Substitutions in a minibinder against a bacterial monooxygenase

The surface we are covering belongs to a bacterial monooxygenase. It runs from a helical stretch, where hydrophobic side chains lie among charged ones, into a proline-rich loop. Our binder has 68 residues and lays two helices across it.

Target sequence: MTRRVRVLVWHADLGAPEELLETYHQVSRKMAGTAGLLGNELLRSTTEPGTYVLISEWESLAAFRAWDVSDGHLVTVPLRRFRDPRRPGRPFDICEVDAAY

Starting binder: SKELKKLLRYLQSALREIATSEFWMRKLRKKGAKKGKYAAYYAAYKRDYRYYRRFARRTRREIRRVLR

Predicted starting complex, target first:
Amino acid sequence: MTRRVRVLVWHADLGAPEELLETYHQVSRKMAGTAGLLGNELLRSTTEPGTYVLISEWESLAAFRAWDVSDGHLVTVPLRRFRDPRRPGRPFDICEVDAAY
Amino acid sequence: SKELKKLLRYLQSALREIATSEFWMRKLRKKGAKKGKYAAYYAAYKRDYRYYRRFARRTRREIRRVLR
């Protein structure tokens, strides 16, 4: 059984939350139709002001890794300026869905 | 050793980000990263490369201080 993957990437709005949101939309529209991508969401932290998590979901780890080294990956570059500078020790995480209800 | 485990995790993460930045900088250089749309992409990874190189240096210093 192939497990779905969720990739979490922490972002900070850097005082410009509308710019972060606009950039997220532009990137997500270009990501539409990516092989193996099931969708993504931008989450705003309710406990850490200015902190956001971009969660993407993939059919498998293999699908994510294939995209991650492909030129399609470059679509996401405009979001890199918003990667959270306060999380240098864990800027992202790649998780398999181990259980769900 | 709790502090040391955190610092080792930080170093490992920084080295991974450095490797990712080097991979894309090399690939983008082959595409002609000095001009056009690829120049902006290259600059973004070069910024990350420089940031994580500095972070790794700081983290190594802190590890040495803890191990003293």

The helical stretch offers V69, L74 and V77, flanked by D71 and R80, and the loop offers P85, P88, G89 and P91. All structures and binding outcomes here come from computation, and none has been measured. Each trial is compared with the parent, the best design so far, and every substitution is in the binder.

1. We begin with F to M at position 23 and K to A at position 27, and the modelled interface deteriorates sharply. In the parent, F23 rests on target V69, while K27 hydrogen-bonds to the V69 backbone and forms a salt bridge with target D71. Alanine can make neither bond, which may be why the variant cannot be placed reliably.

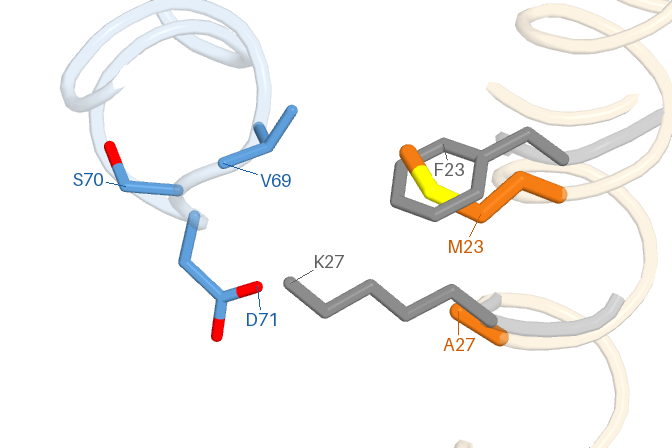
K to A at 27 and F to M at 23 near target V69, S70 and D71, with old side chains gray, new ones orange and target residues blue. Here and below, any dashes link polar atoms that lie close in one sampled model; the text counts only contacts that most of the models share.

2. Next come R to A at position 16 and Y to I at position 41, a pair predicted to be deleterious. The parent's R16 lies against target F92, and its Y41 covers target L74 and V77. The variant's binding mode is uncertain, but both replacements are smaller and may leave those surfaces exposed.

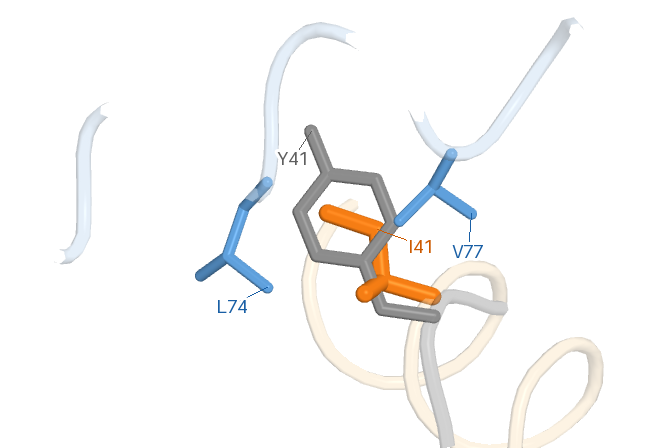
Y to I at 41, beside target L74 and V77.

3. At the same sites, R to H at position 16 and Y to F at position 41 are predicted to be neutral. Histidine still meets target F92, and phenylalanine still covers target L74 and V77. The tyrosine hydroxyl therefore looks dispensable, provided the ring remains. We keep the parent.

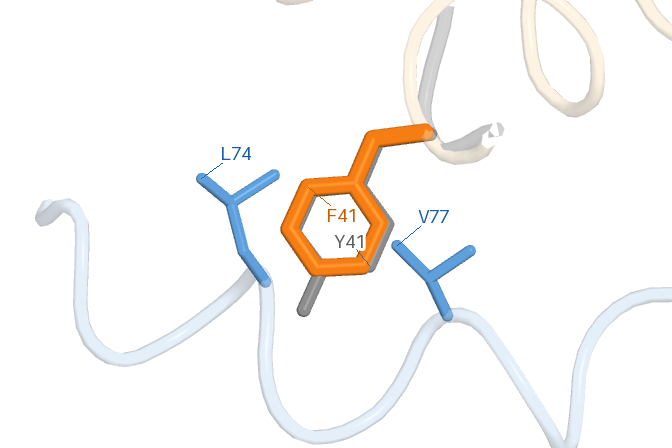
Y to F at 41, beside target L74 and V77.

4. With K to F at position 27 and Y to W at position 45, the modelled interface deteriorates badly. No dependable placement emerges. Phenylalanine cannot supply the lysine's salt bridge to target D71, and tryptophan may fit poorly where Y45 hydrogen-bonds to target H73 and touches V77 and R80.

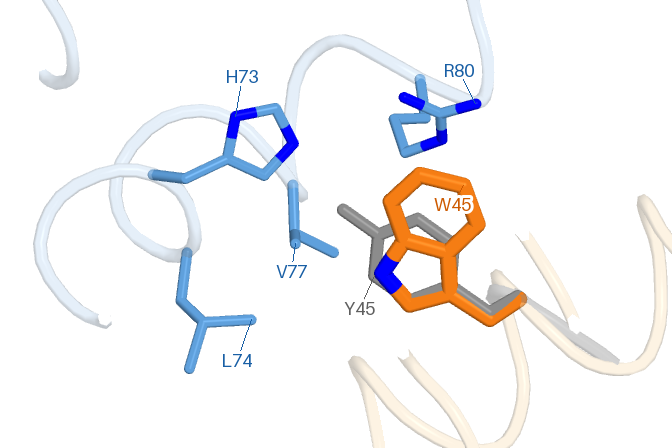
Y to W at 45, overlaid on the parent's pose, with target H73, L74, V77 and R80.

5. Combining S to T at position 13 with L to F at position 28 is predicted to be strongly deleterious. The parent's S13 hydrogen-bonds to the target backbone at P88 and G89, and its L28 sits against target L74. Added bulk could crowd either site, but the variant's position is too uncertain to tell.

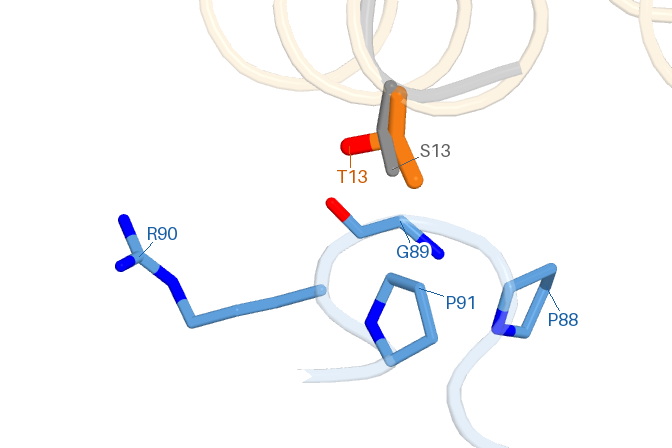
S to T at 13, overlaid on the parent's pose, with target P88, G89, R90 and P91.

6. Now S to T at position 13 comes with A to E at position 40, and the modelled interface improves. Threonine keeps the bond to target G89, gives up that to P88 and reaches P91, plausibly through its methyl group. Binder Y52 gains a bond to the P88 backbone, while binder E17 loses its salt bridge to target R83. Position 40 makes no lasting contact either way. We carry both forward without dividing the credit, and suspicion in trial 5 shifts to the phenylalanine.

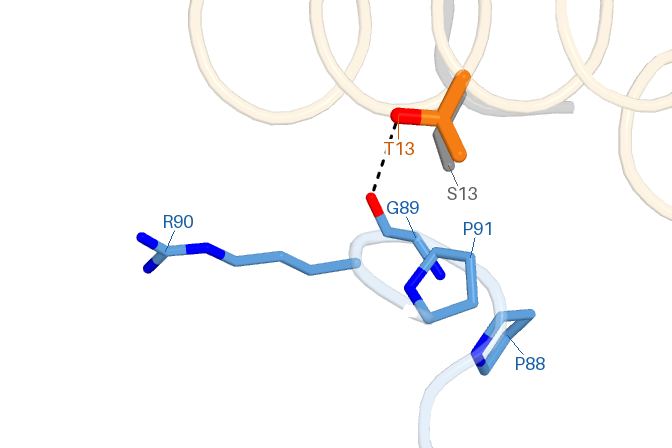
S to T at 13, beside target P88, G89, R90 and P91.

7. The modelled interface deteriorates with A to M at position 44 and R to Q at position 47. Alanine only grazes target V77, whereas methionine engages V77 and R80. However, glutamine loses the arginine's faint contact with target R81, and binder E17 loses its salt bridge to R80. The long methionine may be disturbing that pairing.

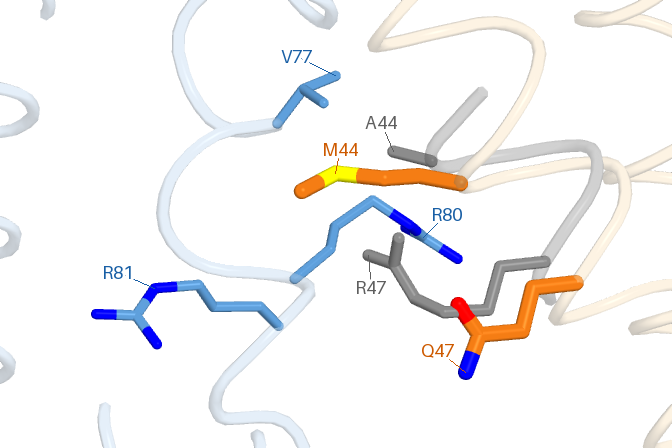
A to M at 44 and R to Q at 47, beside target V77, R80 and R81.

8. For R to M at position 47 and Y to Q at position 51, the predicted effect is severely deleterious. The binder has no trustworthy placement. Besides the light touch of R47 on target R81, we give up a tyrosine that hydrogen-bonds to the backbone of target P85 and lies against P88. Aromatic rings suit proline surfaces, so losing this one may be costly.

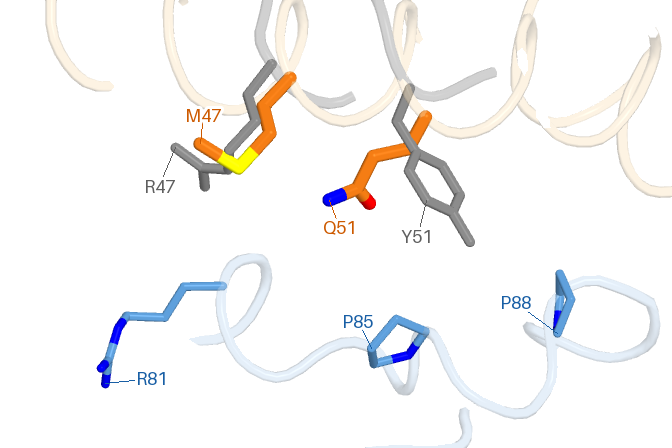
Y to Q at 51 and R to M at 47, with target R81, P85 and P88.

9. Changing Y to D at position 10 and A to T at position 44 is predicted to be beneficial. Aspartate only brushes target G89, which tyrosine contacted more fully. Threonine reaches target V77 and R80, as methionine did, but binder E17 keeps its salt bridge. A compact side chain may fit better here, although the aspartate could also contribute. This becomes the parent.

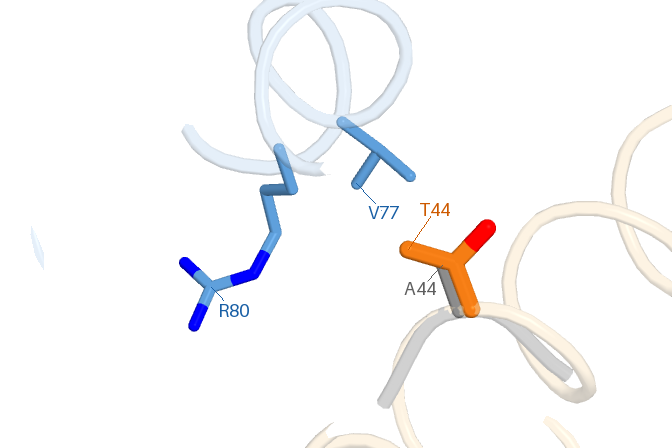
A to T at 44, beside target V77 and R80.

10. When we make Q to K at position 12 and Y to K at position 49, the modelled interface improves. Neither position has a persistent target contact before or after, so contacts do not explain the gain. Both lysines go forward.

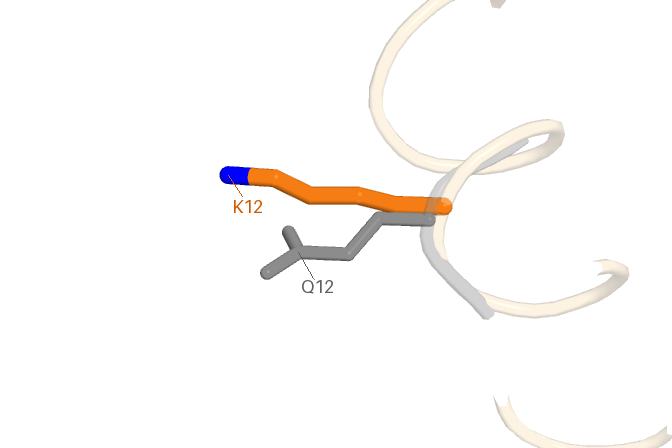
Q to K at 12, with no target residue near enough to draw.

11. The pair D to N at position 10 and E to T at position 17 is predicted to be deleterious. Asparagine skims target G89 just as aspartate does. Threonine, short and uncharged, loses the glutamate's salt bridge to target R80, which seems the likelier cause.

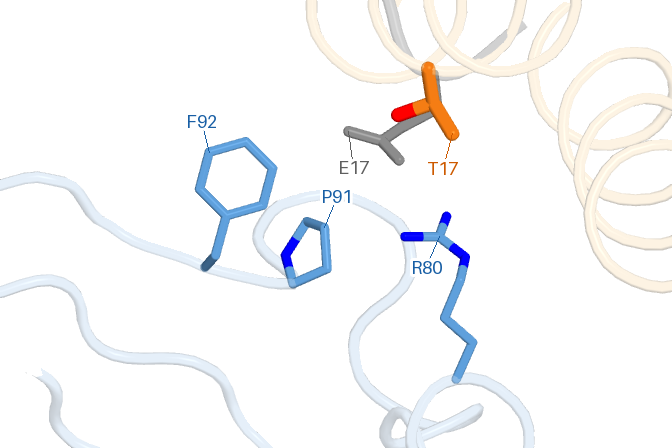
E to T at 17, with target R80, P91 and F92.

12. After T to H at position 13 and R to M at position 47, the modelled interface deteriorates greatly. Histidine touches target G89 and P91 and extends to F92, but drops the hydrogen bond to G89. Methionine loses the contact with target R81 that R47 makes in this parent, and binder Y41 leaves target P78. Touching more of the loop apparently cannot offset these losses.

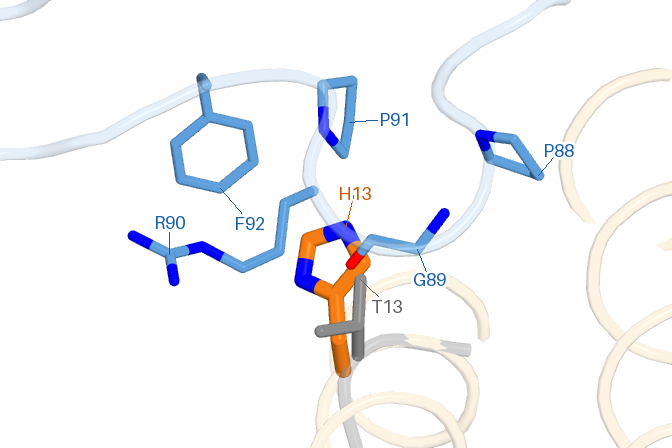
T to H at 13, beside target P88, G89, R90, P91 and F92.

13. Making L to E at position 15 and A to G at position 39 leaves the modelled interface essentially unchanged. Neither site engages the target steadily in either design, which fits the neutral prediction. The parent stays.

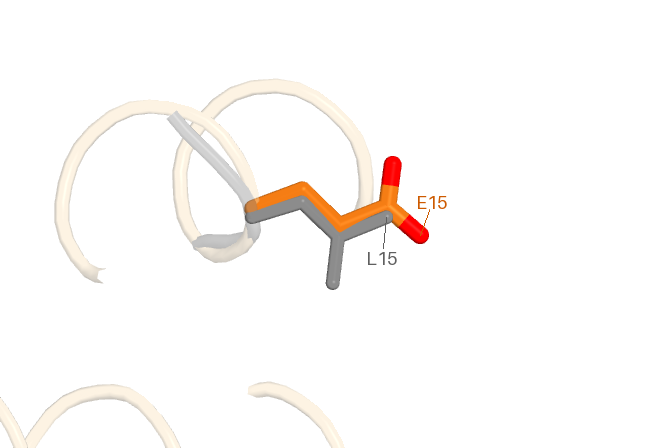
L to E at 15, with no target residue near enough to draw.

14. Here D to E at position 10 joins W to D at position 24, and the pair is predicted to be highly deleterious. We obtain no reliable binding mode. Position 10 is only marginally in contact, but W24 spans target V69, S70, D71, H73 and L74. Aspartate removes that broad surface and puts a negative charge near D71, so it is the stronger suspect.

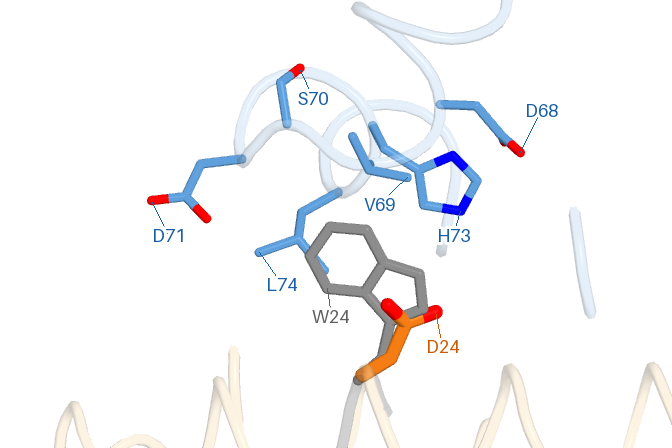
W to D at 24, overlaid on the parent's pose, with target D68, V69, S70, D71, H73 and L74.

15. A large deterioration of the modelled interface follows F to L at position 23 and L to E at position 28. The variant's placement is doubtful. By now F23 only grazes target V69, whereas L28 still rests on target L74, a hydrophobic partner ill suited to glutamate. Together with trial 5, this suggests that both size and polarity matter at 28.

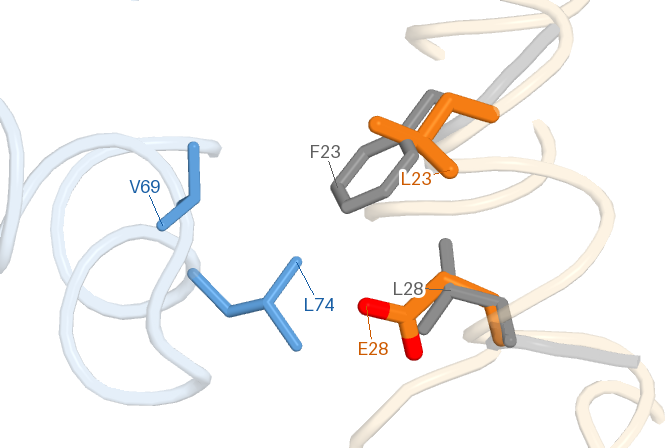
L to E at 28 and F to L at 23, overlaid on the parent's pose, with target V69 and L74.

16. Exchanging W to Y at position 24 and Y to F at position 52 is predicted to be very deleterious. Again the binder cannot be located with confidence. Tyrosine offers less surface than tryptophan to the target's V69 to L74 stretch, and phenylalanine lacks the hydroxyl for bonding to the backbone of target P88. Either loss could matter.

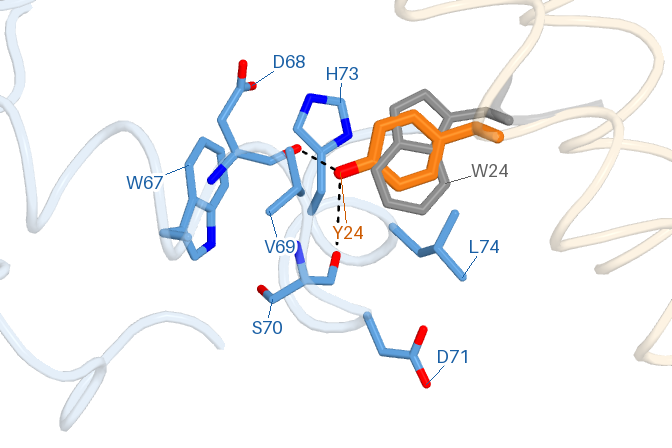
W to Y at 24, with target W67, D68, V69, S70, D71, H73 and L74.

17. With Y to F at position 45 and F to I at position 55, the modelled interface deteriorates steeply. F45 keeps target V77 and R80 and adds L74, but loses the hydrogen bond to H73. I55 keeps target P88 but loses G89. Binder Y52 lets go of P88 entirely, and binder Y41 of P78. Binder D10 moves onto G89 and binder E17 regains target R83, seemingly too little to compensate.

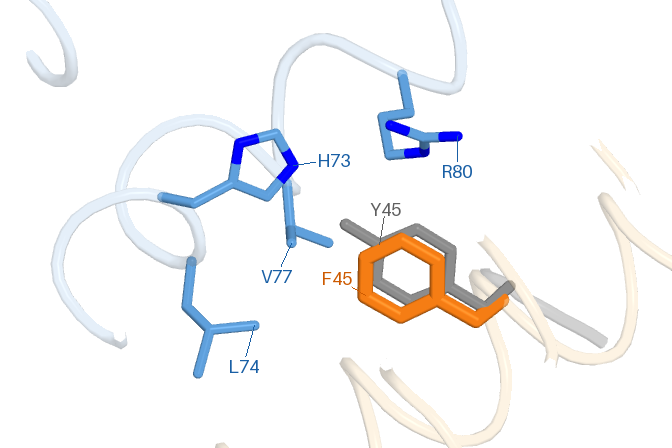
Y to F at 45, beside target H73, L74, V77 and R80.

The best design is the one from trial 10, carrying D10, K12, T13, E40, T44 and K49. Its interface is modelled with confidence and is predicted to be much better than the starting one.

Final binder: SKELKKLLRDLKTALREIATSEFWMRKLRKKGAKKGKYAEYYATYKRDKRYYRRFARRTRREIRRVLR

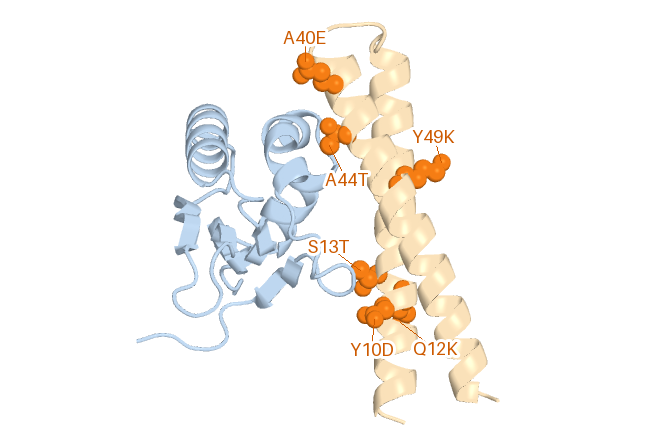
The final complex, with the target pale blue, the binder pale orange and side chains that differ from the start as orange spheres.

So what does this target want? Since the substitutions came in pairs, preferences at single positions remain inferences. Over the helical stretch, the predictions favor a binder with tryptophan at 24, leucine at 28 and an aromatic ring at 41, all meeting target L74. They also favor tyrosine at 45, bonded to target H73, and a compact threonine at 44 against target V77 and R80.

Around that core, they favor complementary charges: binder K27 and K31 for target D71, and binder E17 and D48 for target R80. Binder R47, against target R81, also appears worth keeping. At the loop, they favor binder Y51, Y52 and F55 around target P88, with the tyrosines bonding to the backbone, and a small hydroxyl-bearing residue at 13 for target G89.

The predictions argue against shrinking the binder's W24, placing charge or extra bulk at 28, and trading a salt bridge or hydrogen bond for more surface contact.